The target was a TrmH family RNA methyltransferase from Bacteria, and the sequence modelled may be a single domain of it. Enzymes of this family transfer methyl groups to RNA.

Target sequence: MSRESGYLGIGVYNGKRTHNFGAIIRTARVFGADFVFSVGHRNPQEQSSIGAELTLPLFHFETIEAFIGSIPVNAQLVCVELATQAQDIRSYAHPSRAVYLLGPEDGALPSSILRRHDTLLLPGAHPLNLAMAATVVLYDRWFKGPQPLP

The starting design was a 93-residue minibinder.

Starting sequence: MIILIVEDATLNRLKNGYVNLIIYLRYEENGKIKRIRTVAQGSAKKSELVDDPEFLRSYIQKYAGIYSSSGKFKVPDLSDELIEKIREEIKKE

Computed backbone of the complex, before any changes:
Amino acid sequence: MSRESGYLGIGVYNGKRTHNFGAIIRTARVFGADFVFSVGHRNPQEQSSIGAELTLPLFHFETIEAFIGSIPVNAQLVCVELATQAQDIRSYAHPSRAVYLLGPEDGALPSSILRRHDTLLLPGAHPLNLAMAATVVLYDRWFKGPQPLP
Amino acid sequence: MIILIVEDATLNRLKNGYVNLIIYLRYEENGKIKRIRTVAQGSAKKSELVDDPEFLRSYIQKYAGIYSSSGKFKVPDLSDELIEKIREEIKKE
Repeated sequence: MSRESGYLGIGVYNGKRTHNFGAIIRTARVFGADFVFSVGHRNPQEQSSIGAELTLPLFHFETIEAFIGSIPVNAQLVCVELATQAQDIRSYAHPSRAVYLLGPEDGALPSSILRRHDTLLLPGAHPLNLAMAATVVLYDRWFKGPQPLP
Repeated sequence: MIILIVEDATLNRLKNGYVNLIIYLRYEENGKIKRIRTVAQGSAKKSELVDDPEFLRSYIQKYAGIYSSSGKFKVPDLSDELIEKIREEIKKE
């Protein structure tokens, strides 16, 4: 009941590198995400026991449409795009029920999705690695929250 | 072998009147009580989950993400009792 009022997912669209997905799983666990997911491209970890061993569910969505349809009406999709015009994360107020979708290492999120949802920019001289970007987003959310993660 | 105990189940409302299911589970490992919250990431109508126990079983097996090929969790052991308990909890929604 108490922690259940929040909702926190994080995942990647068409991520190609398995070690990035593995790192995202680990950082998601550190910051108390409810689940990790992939959209489009499958990752080998999805067929392993790693989710059960870390008590962190792993999900796969074949299409972006299936993923969008899975988001509860009272939760917000927040996009993270490594090199796209976006809101600066430093002043962003994270929703209490949020699902974060990271763009792929070698491409971009669909423009129709980016136009319809908040998109975060992680400022820096150079783009961060995908898994490091996930960590920055989750840390920033934790730091700004009224109740820190356990 | 880890035995999962249902503590609660609730629904997320999705667009167009569909739902998905949040399941709150408890288990004991090495003398410690541990808890899992998982979301069955498939859309369904509430009536399908409530009125058809076999549909609910298949739905959880397919979408809940709380299974292990290594045998740590026994998702295939979704007992009739466990399914009925989940069904009763979501009827309260």

Every structure and every outcome described here was computed, not measured in a laboratory.

In the starting model, the binder met the target mainly through its first three strands. On strand 1, binder Asn12 lay against target Pro72 and hydrogen-bonded to target Arg97, while binder Arg13 paired backbone to backbone with target Val73 and also touched its side chain. On strand 2, the side chain of binder Asn20 hydrogen-bonded to the backbone of target Ser70. On strand 3, binder Ile36 rested on target Thr55, and binder Val39 on target Tyr7. Between them, binder Arg37 bonded to the backbone of target Gly6 and formed a salt bridge with target Asp34, but lay close to target Arg97, which carries the same charge. Just beyond the strand, binder Gln41 touched target Phe59 and Phe61.

Trial 1 tested the replacement Asn20Asp on strand 2. It ranked far lower than the starting design, which remained the working design. Asn20 had bonded to the backbone of target Ser70; with Asp20 the calculation gave no pose reliable enough to read contacts from. The replacement put a negative charge where a neutral amide had been, which may be what this site did not accept.

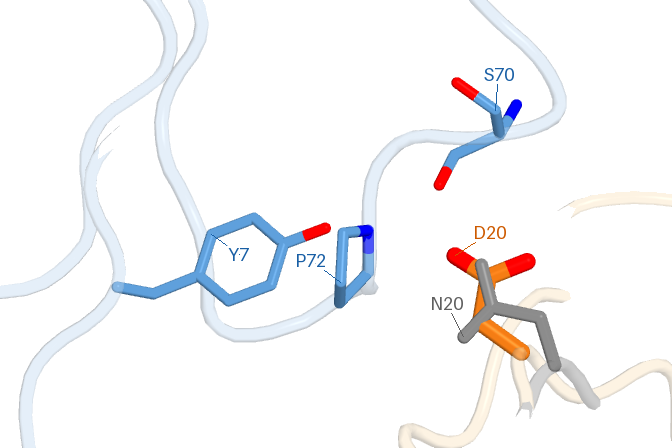
Asn20Asp, with the new side chain (orange) laid onto the earlier pose (old side chain gray) near target Tyr7, Ser70 and Pro72 (blue). Here and below, any dashes link polar atoms that lie close in one sampled model; the text follows the consensus of the predictions, so the two can differ.

Trial 2 tested Arg37Lys on strand 3. The modelled interface improved, and Lys37 was carried forward. Lysine kept the bond to the backbone of target Gly6 and the salt bridge with target Asp34, while the close approach to the like-charged target Arg97 was no longer seen. Relief of that repulsion is a plausible reason. Binder Leu14 also gained contact with target Pro72.

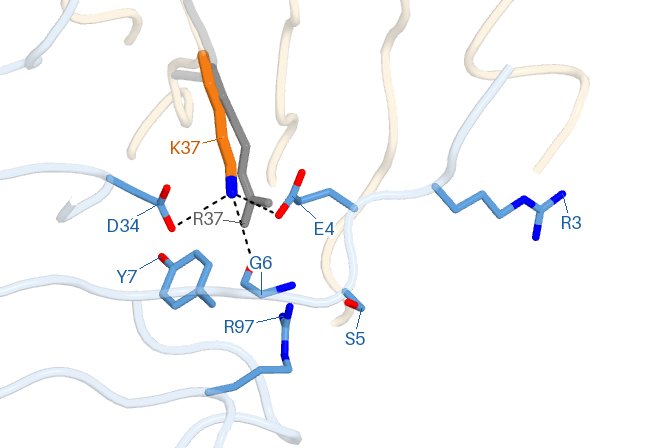
Arg37Lys, shown with target Arg3, Glu4, Ser5, Gly6, Tyr7, Asp34 and Arg97.

Trial 3 tested Gln41Lys in the loop after strand 3. It ranked level with the working design and was not adopted. Gln41 had touched target Phe59 and Phe61. Lys41 kept both, added target Phe35 and Ser70, and hydrogen-bonded to target Tyr7 and Ser70. The pose shifted, however: binder Ile22 gained target Tyr7, while Leu14 lost target Pro72. The added contacts brought no predicted advantage, possibly because the shift offset them.

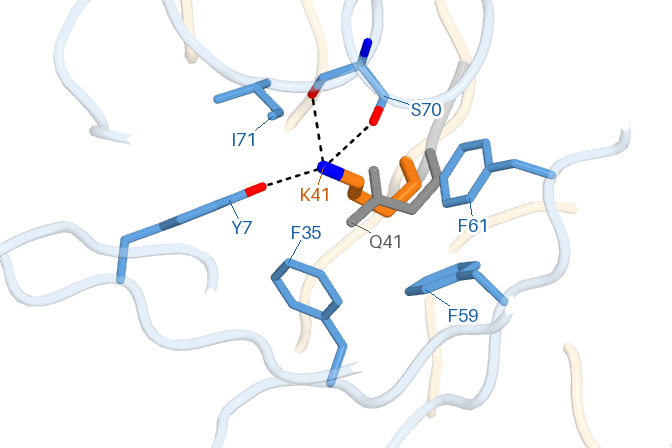
Gln41Lys, shown with target Tyr7, Phe35, Phe59, Phe61, Ser70 and Ile71.

Trial 4 tested Glu93Asp at the binder's last residue. The calculation favored neither version, and Glu93 was retained. Neither side chain held a steady contact with the target, and both carry a negative charge, so a neutral result was unsurprising.

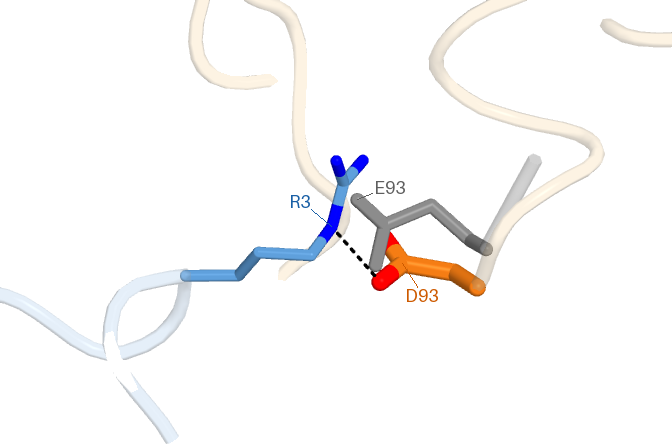
Glu93Asp, shown with target Arg3.

Trial 5 tested Arg13Leu on strand 1. The variant was predicted to bind far better, and Leu13 joined Lys37 in the working design. The backbone pairing with target Val73 survived, and the pose shifted so that the backbone of binder Lys15 paired with target Gly69 and Ile71. In exchange, Lys37 lost its packing against target Asp34, and Val39 its contact with target Tyr7. A nonpolar side chain probably suited the surroundings of target Val73 better than a charged one, though the shift makes it hard to separate that effect from the new pairing at Lys15.

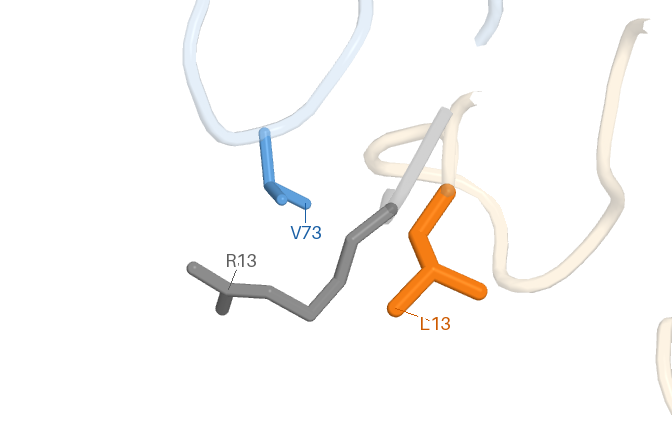
Arg13Leu, shown with target Val73.

Trial 6 tested Lys37Arg, on strand 3. It was favored by the calculation, so arginine returned to position 37 alongside Leu13. Both side chains bonded to the backbone of target Gly6 and formed the salt bridge with target Asp34, so the contacts do not explain the gain. The preference was the reverse of trial 2, but the pose had moved since then, and Arg37 was no longer recorded as crowding target Arg97.

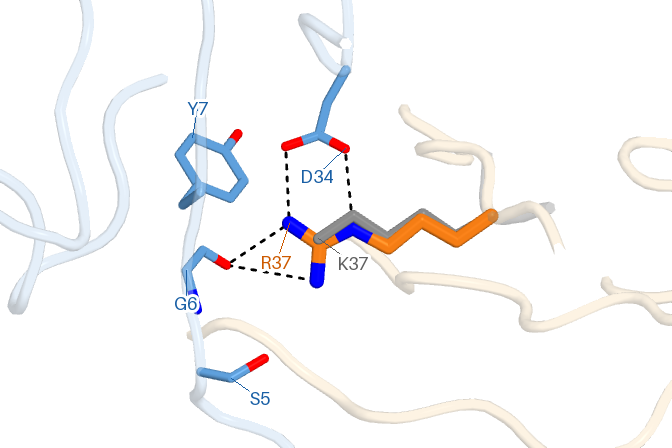
Lys37Arg, shown with target Ser5, Gly6, Tyr7 and Asp34.

Trial 7 tested Lys15Glu in the loop between strands 1 and 2. It was predicted to bind far worse, and Lys15 stayed. Lys15 had paired through its backbone with target Gly69 and Ile71, while its side chain bonded to the backbone of target Pro72. Glu15 kept only a contact with target Gly69, and neighboring binder Asn16 lost its own bonds there. The negative charge was probably unwelcome in this loop.

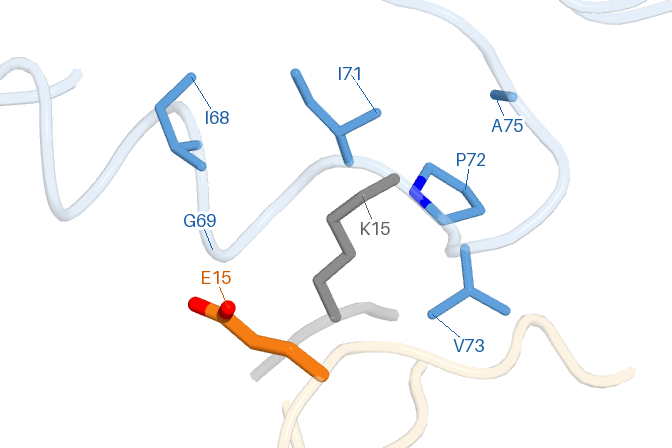
Lys15Glu, shown with target Ile68, Gly69, Ile71, Pro72, Val73 and Ala75.

Trial 8 tested Lys15Ile at the same position. It ranked about equal to the working design, which was left unchanged. Ile15 kept the backbone pairing with target Gly69 and Ile71 and lay against target Gly69, Ile71 and Val73, but gave up the side-chain bond to the backbone of target Pro72. Nonpolar contact may have made up for that bond, and a positive charge did not appear essential.

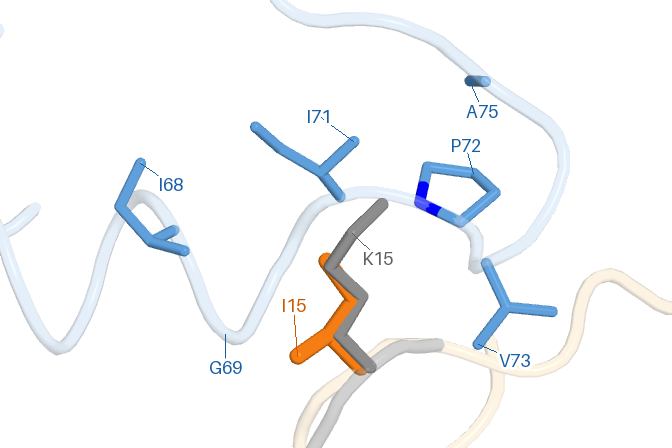
Lys15Ile, shown with target Ile68, Gly69, Ile71, Pro72, Val73 and Ala75.

Trial 9 tested Lys72Arg in a loop near the end of the binder. The ranking hardly moved, and Lys72 was kept. Lysine had formed a salt bridge with target Glu53; arginine made only light contact with target Ala52 and Glu53. Losing the bridge at so little cost suggests that it contributed little to the predicted binding.

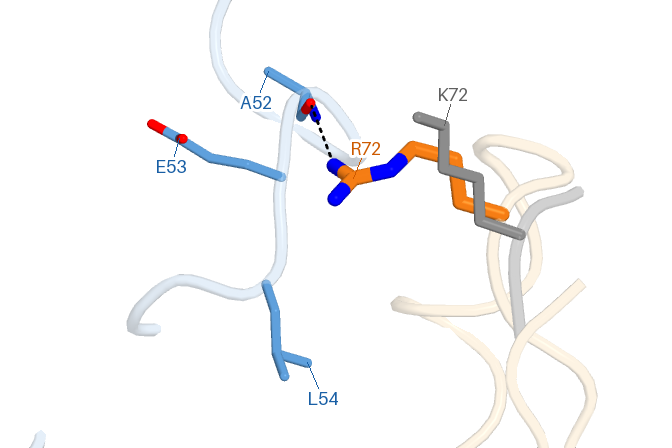
Lys72Arg, shown with target Ala52, Glu53 and Leu54.

Trial 10 tested Asp8Lys near the start of strand 1. The modelled interface deteriorated, and Asp8 was retained. Asp8 had formed a salt bridge with target Arg3, whereas Lys8 made no steady contact. Placing a positive charge near a positively charged target residue is the likely reason. Binder Tyr67 also lost its contact with target Leu54.

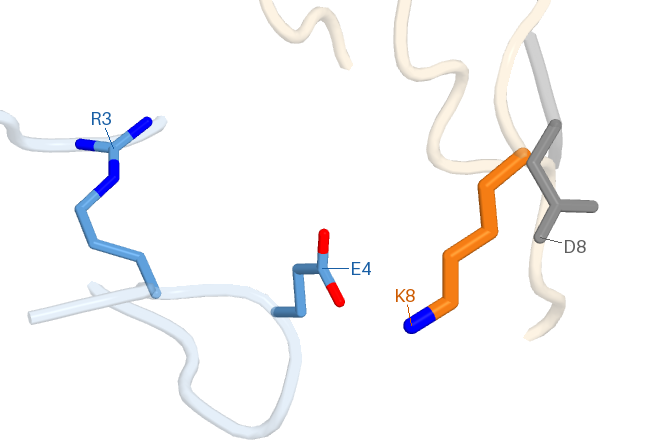
Asp8Lys, shown with target Arg3 and Glu4.

Trial 11 tested Lys15Arg in the loop after strand 1. It ranked on a par with the working design, so Lys15 remained. Arg15 preserved the backbone pairing with target Gly69 and Ile71, and its side chain bonded to the backbone of target Ala75 instead of target Pro72. The positive charge was unchanged, which fits the neutral outcome.

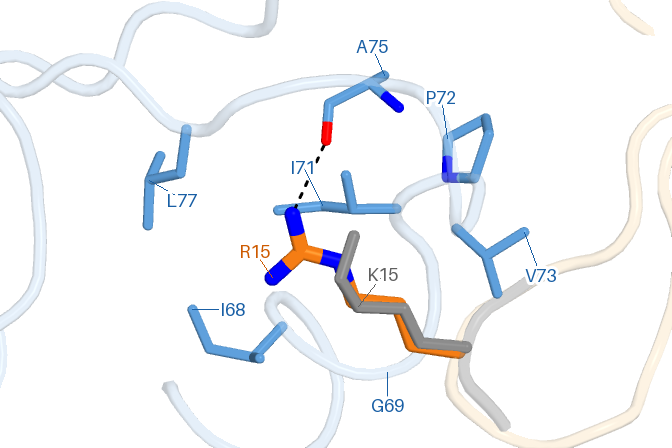
Lys15Arg, shown with target Ile68, Gly69, Ile71, Pro72, Val73, Ala75 and Leu77.

Trial 12 tested Asn20Asp again, now beside Leu13. It was strongly disfavored by the calculation, and Asn20 stayed. In this pose Asn20 had hydrogen-bonded to target Tyr7 rather than to the backbone of target Ser70, yet Asp20 again yielded no dependable pose. As before, the added negative charge is the likeliest problem.

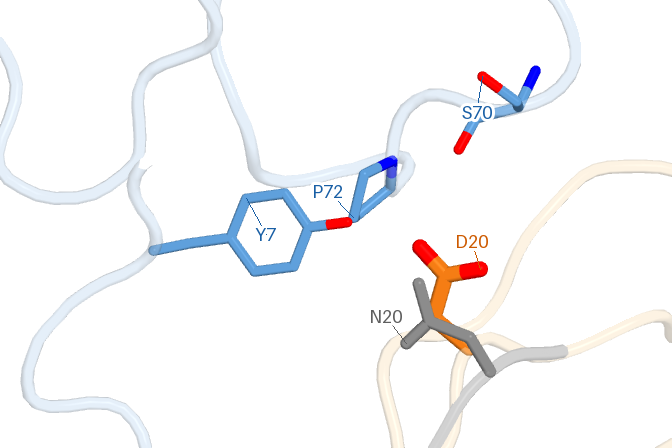
Asn20Asp in the later design, laid onto the earlier pose near target Tyr7, Ser70 and Pro72.

Trial 13 tested Asn12Ser on strand 1. It ranked far lower, and Asn12 was kept. Ser12 still touched target Pro72 and hydrogen-bonded to target Arg97, so its own contacts do not explain the drop. The losses lay next door: binder Leu13 came away from target Val73, and Lys15 lost its pairing with target Gly69. The smaller serine may have held this edge less firmly.

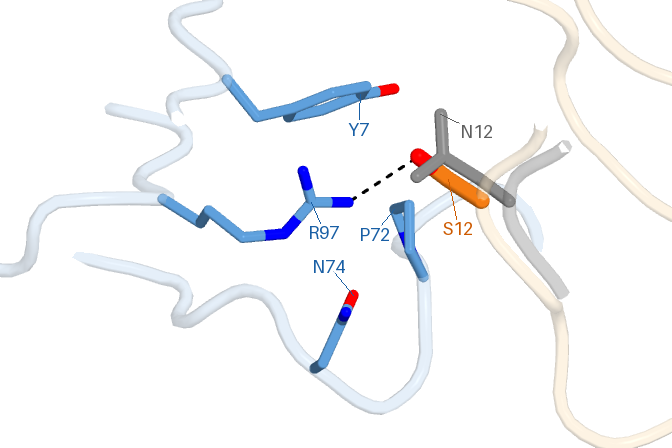
Asn12Ser, shown with target Tyr7, Pro72, Asn74 and Arg97.

Trial 14 tested Leu13His on strand 1. The modelled interface deteriorated sharply, and Leu13 remained. His13 kept the backbone pairing with target Val73 but not the side-chain contact, and Lys15 lost its bonds to target Gly69 and Pro72. A more polar ring was probably a poor partner for valine.

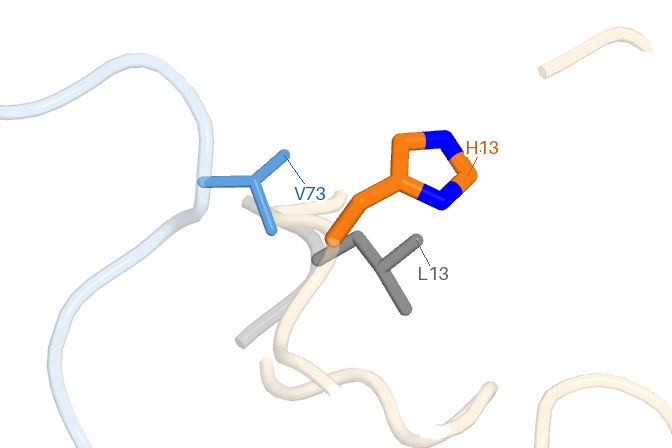
Leu13His, shown with target Val73.

Trial 15 tested Leu13Lys at the same position. It was predicted to bind far worse, leaving the working design as it was. Again the backbone pairing survived while the packing against target Val73 and the pairing of Lys15 with target Gly69 were lost. A new salt bridge between binder Arg37 and target Glu4 did not compensate. A charged side chain probably fitted poorly beside valine.

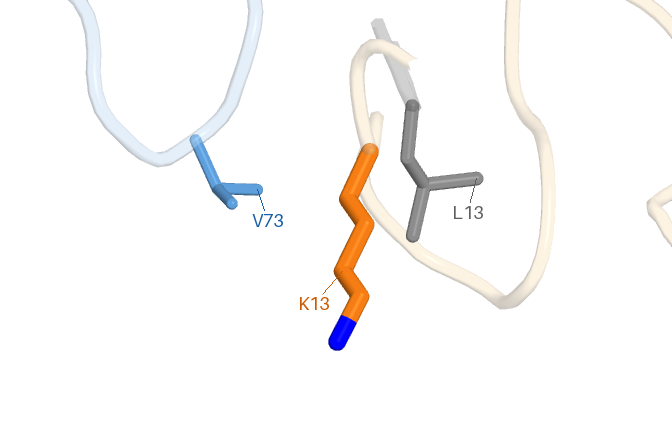
Leu13Lys, shown with target Val73.

Trial 16 tested Val39Phe on strand 3. It ranked far lower, and Val39 was retained. Val39 had lain against target Asp34, Phe35 and Phe59; Phe39 gave up target Phe35 and reached target Tyr7. The larger ring may simply have been too bulky here, although the modest change in contacts does not account for so large a drop.

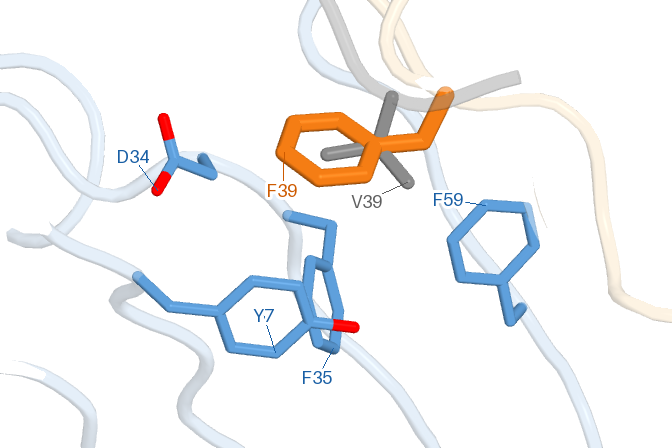
Val39Phe, shown with target Tyr7, Asp34, Phe35 and Phe59.

The best design overall was therefore the one reached in trial 6. With arginine restored at position 37, it differed from the starting design only by Arg13Leu, and it was predicted to bind far better.

Final sequence: MIILIVEDATLNLLKNGYVNLIIYLRYEENGKIKRIRTVAQGSAKKSELVDDPEFLRSYIQKYAGIYSSSGKFKVPDLSDELIEKIREEIKKE

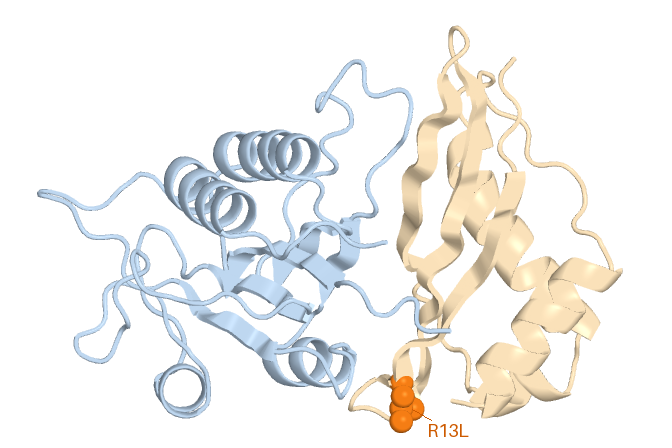
The whole final complex, with the target in pale blue, the binder in pale orange and the side chain that differs from the start, Leu13, as orange spheres.

Taken together, the predictions favored a binder that laid strand 1 and its following loop along target residues 69 to 73. Position 13 called for a nonpolar side chain against target Val73: leucine outranked arginine, histidine and lysine by a wide margin, though the pose shifted each time. Position 12 favored asparagine over serine, for reasons the contacts only partly showed. Position 15 accepted lysine, arginine or isoleucine, but not glutamate. Position 20 called for a neutral asparagine, since aspartate failed in both settings. Position 8 favored a negative charge facing target Arg3, and lysine there was worse.

On strand 3, position 37 suited a positively charged residue that could reach target Asp34 and the backbone of target Gly6; whether lysine or arginine ranked higher depended on the rest of the design. Position 39 favored compact valine over phenylalanine. The single replacements tried at positions 41, 72 and 93 made little difference. The main things to avoid were negative charge at positions 15 and 20, polar or charged side chains at position 13, positive charge beside target Arg3, and extra bulk at position 39.